The target is a nitroreductase family deazaflavin-dependent oxidoreductase from Actinomycetes.

Target sequence: MRVEHQGCYAIVASLGGAPTHPAWYYNVQAHPHVELQDGPISRDMIAREVEGAEKAMWWQRAVAAWPDYDEYQKNTDRIIPVFVLEPVAT

Starting nanobody, numbered sequentially along the chain: QVQLVESGGGLVQAGGSLRLSCAVSGRTFSIFDMGWFRQAPGKEREFVAGIYWFGGSTYVADSAKGRFTISRDNAKNSVYLQMDSLKPEDTALYYCAALAGFPILSLRKEGDYDYWGQGTQVTVSS

This is the structural model for those sequences.
């Protein structure tokens, strides 16, 4: 399942409404150069945490792909973070 | 609370086969990407195989490619590692691990996994 728009991807740091972020959130935050796995193809990407209106747009796309994200947010006081993965410029 | 329990390890002769199982329990989530890692004495823990929840795509480390197969049975909350054509070099403590969410990232990074089993020993004699 991918949340994709114009060659960029969103990854959602949900733990099904748990009160803490998943381990990969902190790893991506510290090291934003990540490897996206697209079937047999691996692509280098740069992660950027999104906020405000940009986050709202990506959140809507994420819920369209996986409606349970809205339920996860209702089940926790933490604001579920979203990263946008952008291709590495070569 | 999520718990992972490995089973199926043991002593086997080179060229033989073993099937490892990982039972996932707990009430919070049944939706995990899963990985198998192993640690031989005196070596760093290394990725063996992984499986995504969505689509069930699998990835196997080069050292095990063609010999090991990872699979899952979501009805039983279980993940399996079928190990064929075993070599003495496969001797290790084998761990299953669960990665929460579905970030479409590489399954090879052990630091991205939230939950770990205690491990099951596989010993391959020559």
């Amino acid at each position: 399942m991918r949340v994709e728009h114009q060659g960029c991807y969103a990854i959602v740091a949900s733990l099904g409404g748990a009160p803490t972020h998943p381990a990969w959130y902190y790893n991506v935050q510290a090291h934003p150069h990540v490897e996206l796995q697209d079937g047999p193809i691996s692509r280098d990407m740069i992660a950027r945490e999104v906020e405000g209106a940009e986050k709202a747009m990506w959140w809507q796309r994420a819920v369209a792909a996986w409606p349970d994200y809205d339920e996860y947010q209702k089940n926790t006081d933490r604001i579920i973070p979203v990263f946008v993965l952008e291709p590495v410029a070569t | 609370q999520v718990q992972l329990v490995e089973s199926g390890g043991g002593l086997v002769q080179a060229g033989g086969s073993l099937r490892l199982s990982c039972a996932v329990s707990g009430r919070t989530f049944s939706i995990f990407d899963m990985g198998w890692f192993r640690q031989a004495p005196g070596k760093e823990r290394e990725f063996v195989a992984g499986i995504y929840w969505f689509g069930g795509s699998t990835y196997v480390a080069d050292s095990a490619k063609g010999r090991f197969t990872i699979s899952r049975d979501n009805a039983k909350n279980s993940v399996y590692l079928q190990m064929d054509s075993l070599k003495p070099e496969d001797t290790a403590l084998y761990y299953c691990a669960a990665l929460a969410g579905f970030p479409i990232l590489s399954l090879r990074k052990e630091g991205d996994y939230d939950y770990w089993g205690q491990g099951t020993q596989v010993t391959v004699s020559s």

Every verdict on binding comes from a predicted interface, so structures and outcomes alike are computed, not measured.

Once Y59F, G101T and S106L are introduced, the predicted interaction weakens sharply against the reference, which is the starting design. In the reference, CDR2 Tyr59 rests against target Gln37 and Gly39 and hydrogen-bonds to the Gly39 backbone. In CDR3, Ser106 pairs its backbone with target Glu35, while Gly101 has no lasting contact. The candidate drops a hydroxyl at 59 and adds bulk to CDR3, but it cannot be placed reliably, so the cause is unresolved.

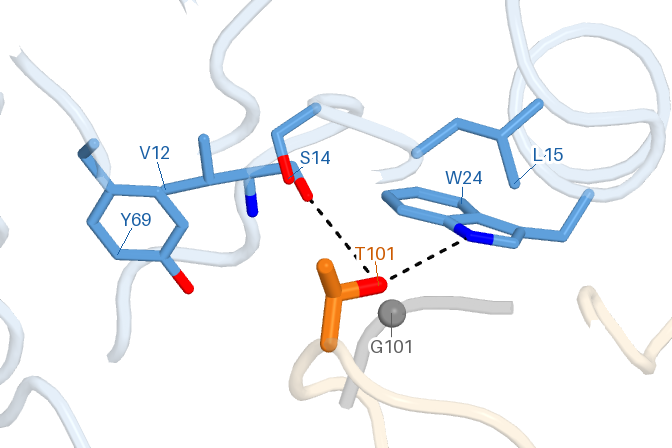
G101T near target Leu15, Trp24 and Tyr69, with the old side chain in gray, the new in orange and target residues in blue. These views use one predicted model apiece and draw its polar contacts as dashes; only those that persist from model to model count as bonds in the text.

For Y52F, F54T and D114W, the predicted consequence is much worse binding. Binder Tyr52 lies against target Gln37, and Phe54 covers target Met1 and Trp66, a greasy surface that threonine would cover less well. CDR3 Asp114 touches target Pro22 and hydrogen-bonds to the Ala23 backbone. No dependable pose emerges, and any of the mutations could be responsible.

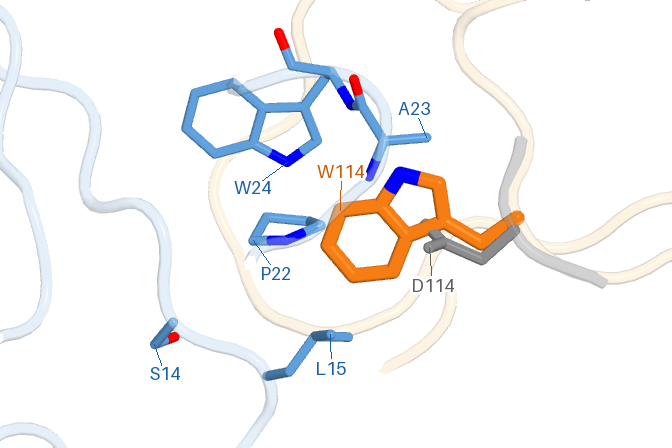
D114W laid onto the earlier design's pose, near target Pro22, Ala23 and Trp24.

With I104A, S106R and D112E in place, the target is predicted to be engaged far less well than by the reference. Binder Ile104 nestles among target Arg2, Tyr9, Ile11 and Leu36 and pairs its backbone with Gln37, so alanine would probably leave a gap. Binder Asp112 lies against target Trp24 and hydrogen-bonds to Asn27. Its lengthening and the new charge at 106 may also contribute, since the candidate's placement is too uncertain to separate them.

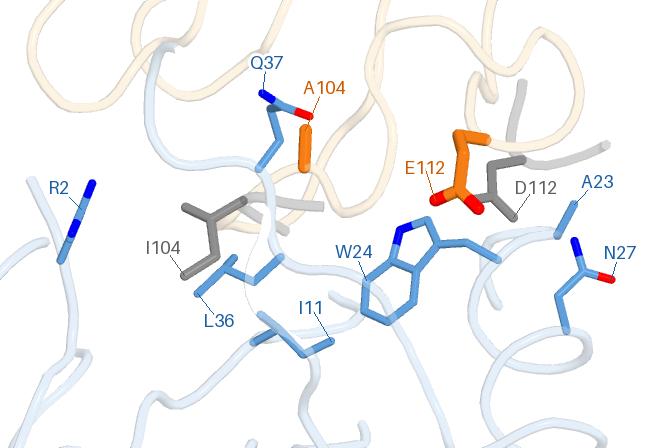
I104A and D112E, with target Ile11, Trp24, Asn27 and Leu36.

L105N on its own sends predicted binding steeply downward. Binder Leu105 sits on Ile11 and Val34, nonpolar residues in the target's strands. Asparagine is similar in size but polar, and the candidate finds no convincing pose. The likely reason is that this patch needs a well-fitting hydrocarbon and offers little to an amide that must shed its water.

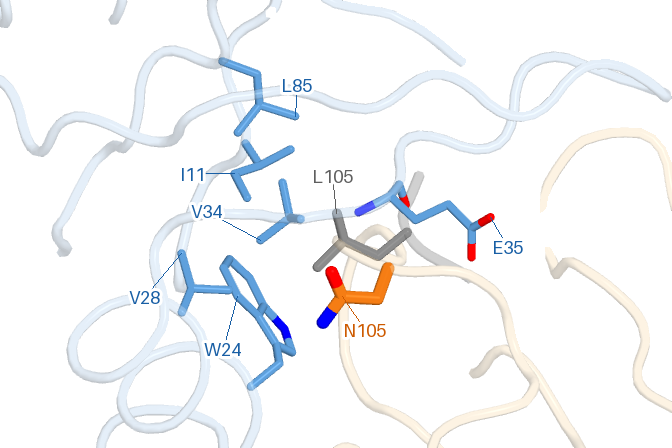
L105N laid onto the earlier design's pose, near target Ile11, Trp24 and Val34.

What D114Y does to predicted binding is weaken it greatly. This lone mutation replaces the short acidic binder residue beside target Pro22 and Ala23 with a large ring, and the complex is no longer modelled with confidence. The spot seems to need aspartate's compact shape, its hydrogen bond to the Ala23 backbone, or both.

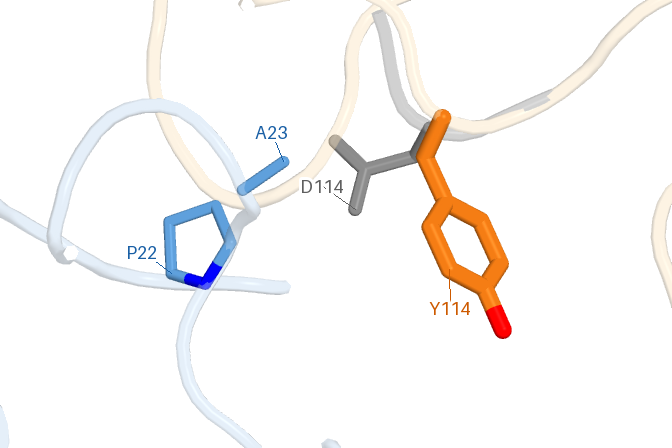
D114Y laid onto the earlier design's pose, beside target Pro22 and Ala23.

Once I31F, L105M and S106T are introduced, the modelled interaction is much weaker. CDR1 Ile31 touches target Trp66 in the reference, and phenylalanine would need more room there. Methionine keeps binder position 105 nonpolar but changes the shape offered to target Ile11 and Val34, while threonine adds a methyl at 106. These conservative mutations together leave no trustworthy pose, and none can be singled out.

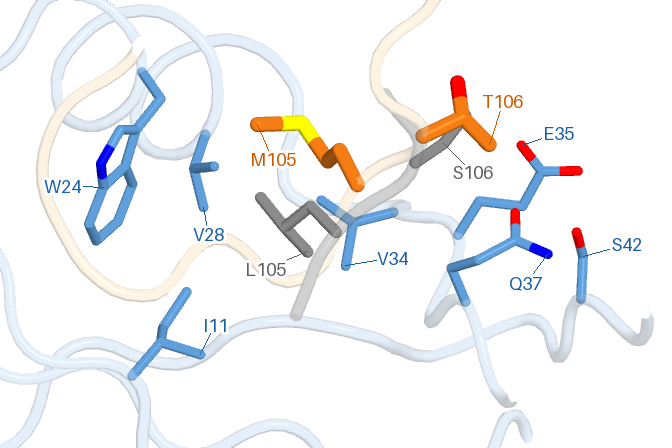
L105M and S106T, with target Ile11, Val34, Glu35 and Gln37.

The next candidate carries A100Y and L105Y, and its predicted binding worsens severely. Binder Ala100 touches target Leu15 and hydrogen-bonds through its backbone to Trp24, and Leu105 fits against target Ile11 and Val34. Tyrosine is larger than either, so crowding is a plausible explanation, though no reliable pose is available to confirm it.

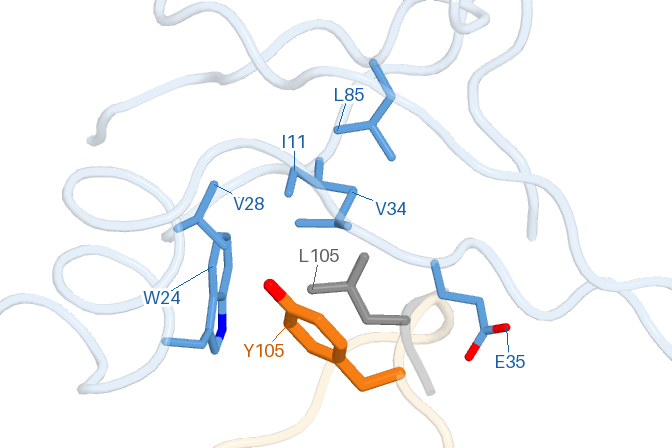
L105Y among target Ile11, Trp24, Val28 and Val34.

With F54I and D114R in place, predicted engagement falls far below the reference, and the binder's position becomes uncertain. Isoleucine removes the flat ring that meets target Met1 and Trp66. Arginine puts a long, positive side chain where binder Asp114 meets the target Ala23 backbone. Given D114Y, losing the aspartate may be enough, so this says little about position 54.

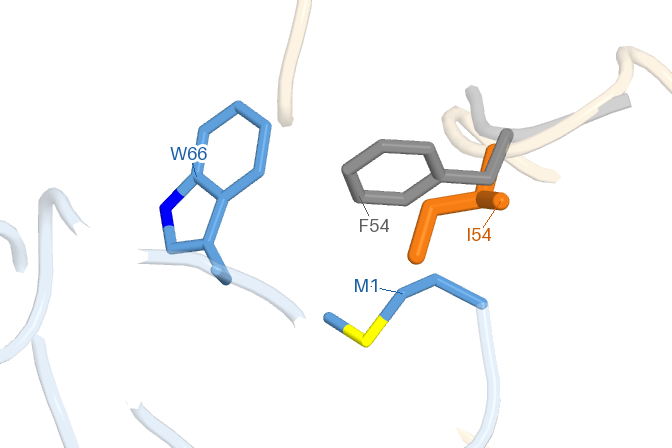
F54I laid onto the earlier design's pose, beside target Met1 and Trp66.

For F29L with D112S, the direction of predicted binding is strongly downward. CDR1 Phe29 lies over target Leu15 and Gly16, and binder Asp112 reaches target Trp24 and Asn27. Both replacements are smaller and may cover less of the target, but the candidate has no settled placement from which to judge.

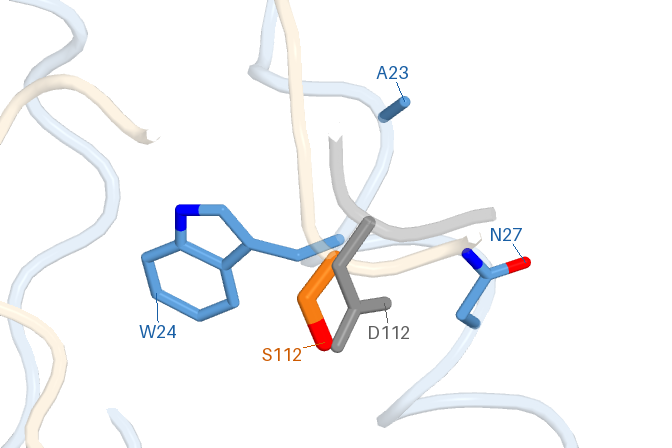
D112S near target Ala23, Trp24 and Asn27.

What Y52N, G111K and D114I do together is greatly weaken predicted binding. The binder loses the ring beside target Gln37, and gains a long side chain at Gly111, whose backbone hydrogen-bonds to target Asn27. Isoleucine at 114 cannot make a side-chain hydrogen bond to target Ala23. The new contacts cannot be modelled dependably, though the result again fits a need for Asp114.

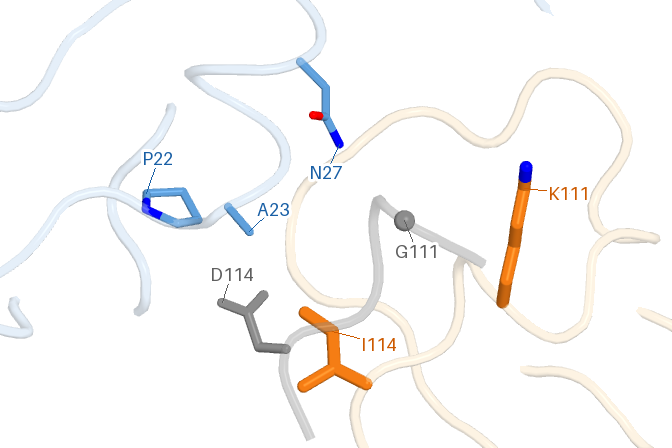
D114I and G111K, with target Pro22, Ala23 and Asn27.

Once I31T, F102Y and D112S are introduced, the predicted interaction drops far below the reference, with no credible pose. Binder Phe102 sits among target Met1, Trp66 and Tyr69, where an added hydroxyl might lack room or a partner. Threonine at 31 also brings polarity beside target Trp66, and serine shortens the reach toward target Trp24 and Asn27. Their separate effects are unknown.

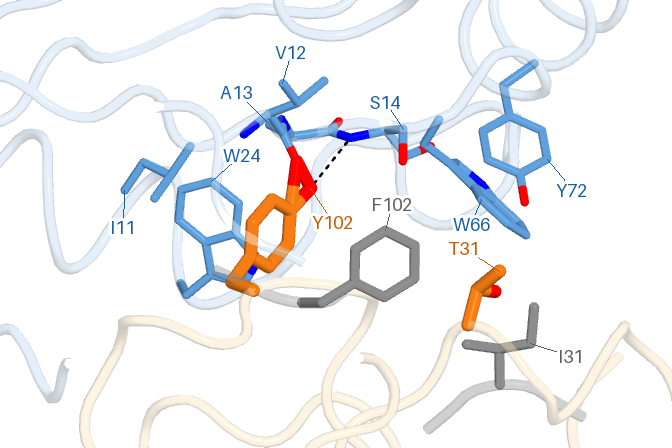
F102Y and I31T, with target Ile11, Trp24, Trp66 and Tyr72.

The pair A100G and S106T improves predicted binding, and this candidate becomes the reference. Gly100 gives up the contact with target Leu15 but keeps the backbone hydrogen bond to Trp24. Thr106 preserves the backbone pairing with target Glu35. The contacts do not explain the gain. Glycine may let CDR3 settle, or threonine may favor a strand-like shape. Since S106T is accommodated here, its companions I31F and L105M are the likelier causes of that earlier loss.

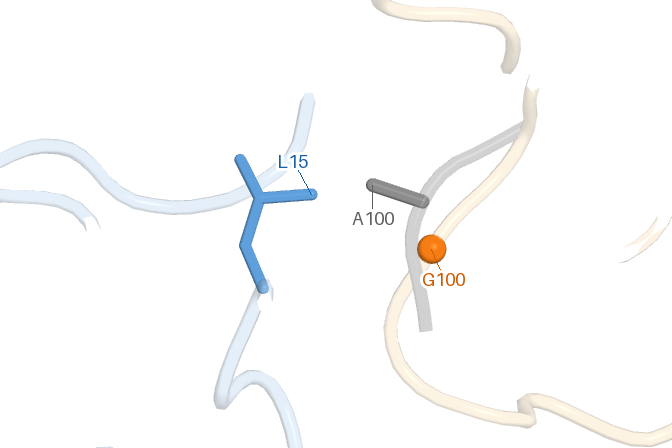
A100G beside target Leu15.

With D112Y in place, the target is predicted to be engaged better than by the reference, and the mutation is kept. Asp112 touched target Trp24 and hydrogen-bonded to Asn27, whereas Tyr112 spreads across Trp24, Asn27 and Val28. The Asp112 hydrogen bond goes, as does the one from the binder's Gly111 backbone to Asn27. Broad coverage of this target helix therefore seems worth more than those polar links, coverage that serine or glutamate would not supply.

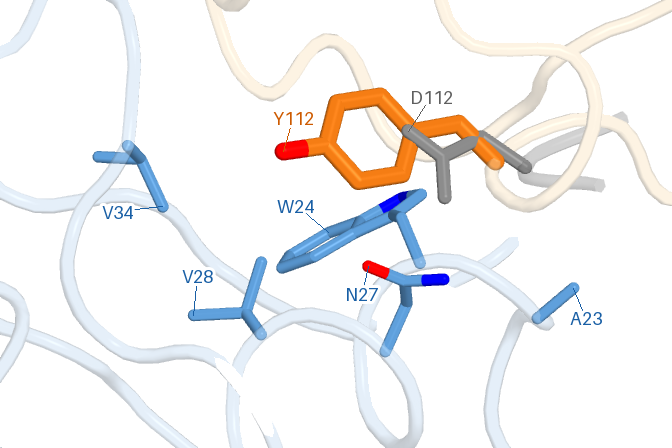
D112Y against target Trp24, Asn27 and Val28.

For Y52R, G101A and P103A, predicted binding moves upward, and all three enter the reference. Arg52 hydrogen-bonds to the backbone of target Gln37, a residue that Tyr52 only leaned on. Ala103 keeps proline's contact with target Trp24 but loses Ile11, and Ala101 makes no consistent contact.

The surroundings shift too. Binder Trp53 takes over from Phe54 on target Trp66, and Phe102 regains contact with target Met1 and Trp66. The hydrogen bond from binder Gly100 to target Trp24 disappears, along with the salt bridge from binder Arg108 to target Glu35. The gain could come from the new hydrogen bond or the aromatic rearrangement, and belongs to the mutations as a group.

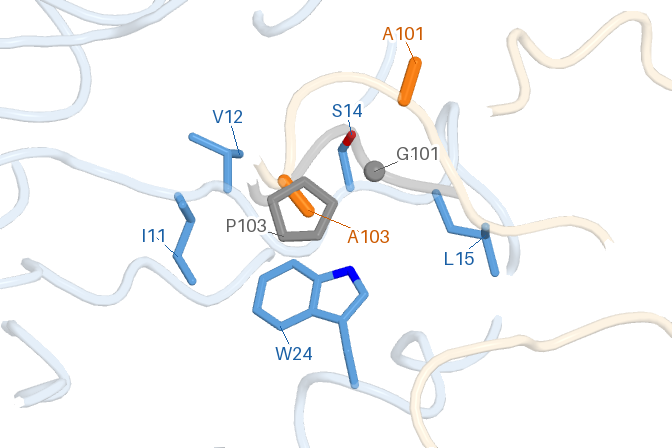
P103A and G101A, with target Ile11, Leu15 and Trp24.

What Y59Q does to predicted binding is leave it about the same, so the reference keeps Tyr59. Gln59 touches and hydrogen-bonds to target Gln37 but gives up tyrosine's contact and hydrogen bond with Gly39. The backbone hydrogen bond from binder Leu107 to target Gln37 also goes. The exchange appears to balance, which suggests that the Gly39 bond is replaceable.

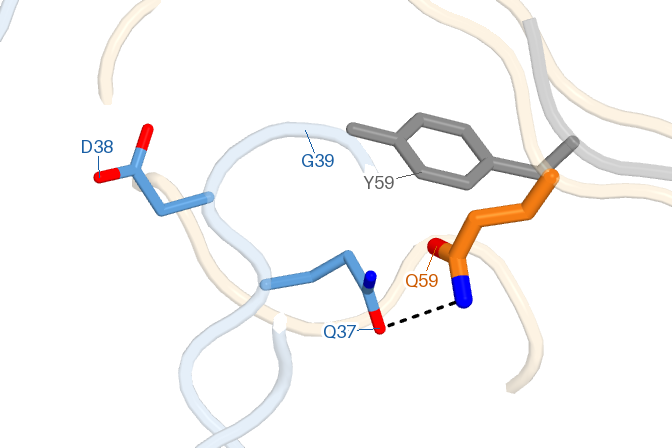
Y59Q beside target Gln37, Asp38 and Gly39.

Once Y113I is introduced, the predicted interaction weakens, and the reference stands. Either side chain only grazes target Ala23, so the effect is probably indirect, through the shape of CDR3. Binder Tyr112 leaves target Val28, Asp114 loses its packing against Ala23, and Leu107 loses its bond to Gln37. A new salt bridge from binder Lys109 to target Glu35 does not make up for this, nor do new hydrogen bonds from Tyr112 and Asp114 to the target backbone at Glu35 and Trp24, respectively.

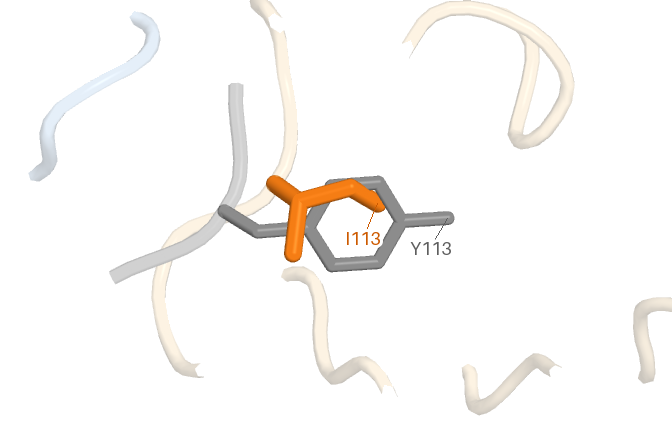
Y113I, with no target residue close enough to be drawn.

The combination of A103P, L107M and Y115G improves predicted binding and becomes the reference. The restored Pro103 touches target Trp24 as alanine did, and Met107 keeps leucine's backbone hydrogen bond to target Gln37. Gly115 removes a ring that only brushed target Leu15. Binder Ile104 loses contact with target Ile11, and Asp114 its packing against Ala23. These contacts do not account for the gain. Proline may stiffen the loop usefully, but no mutation is isolated.

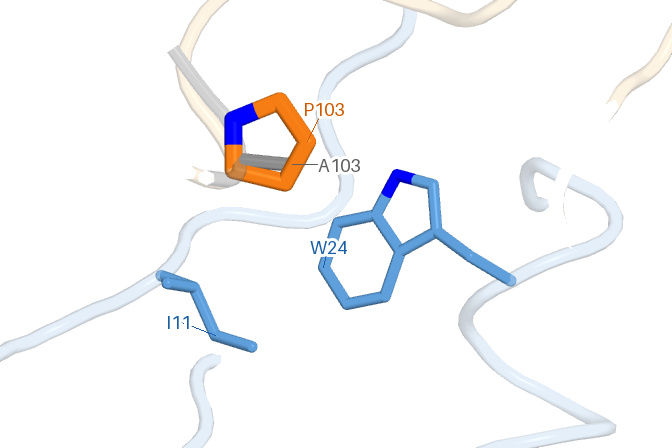
A103P near target Ile11 and Trp24.

This last candidate is the best overall, with a confidently modelled interface and far better predicted binding than the start. It carries Y52R, A100G, G101A, S106T, L107M, D112Y and Y115G.

Final sequence: QVQLVESGGGLVQAGGSLRLSCAVSGRTFSIFDMGWFRQAPGKEREFVAGIRWFGGSTYVADSAKGRFTISRDNAKNSVYLQMDSLKPEDTALYYCAALGAFPILTMRKEGYYDGWGQGTQVTVSS

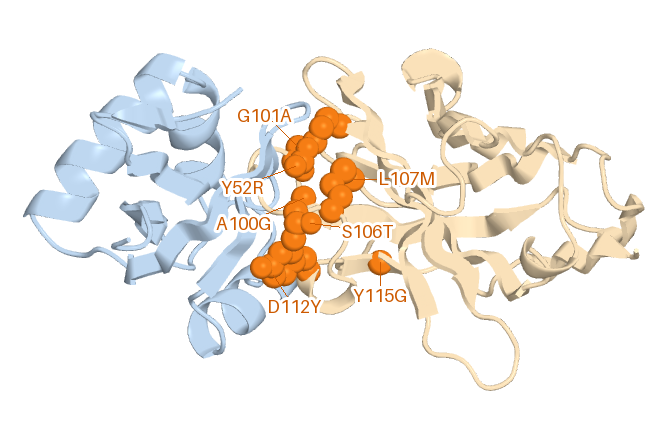
The final complex, with the target in pale blue, the binder in pale orange and side chains that differ from the start as orange spheres.

The predictions favor a CDR3 that pairs its backbone with the target strand at Glu35 and Gln37, through binder positions 104, 106 and 107, while filling the neighboring nonpolar surface. That means Ile104 against target Arg2, Tyr9 and Leu36, and Leu105 against target Ile11, Trp24 and Val34. They also favor tyrosine at 112 over the target helix at Trp24, Asn27 and Val28, and aspartate at 114 beside target Pro22 and Ala23. Tyr113 is worth keeping, apparently to support the loop.

Binder aromatics at 53, 54 and 102 cover target Met1 and Trp66, while position 59 takes either tyrosine or glutamine beside target Gln37. Arg52, Thr106, Pro103 and small residues at 100 and 101 suit the model, though each is supported only in combination. The predictions argue most directly against a polar residue at 105 and a bulky one at 114, and against trading nonpolar coverage for extra hydrogen bonds or salt bridges.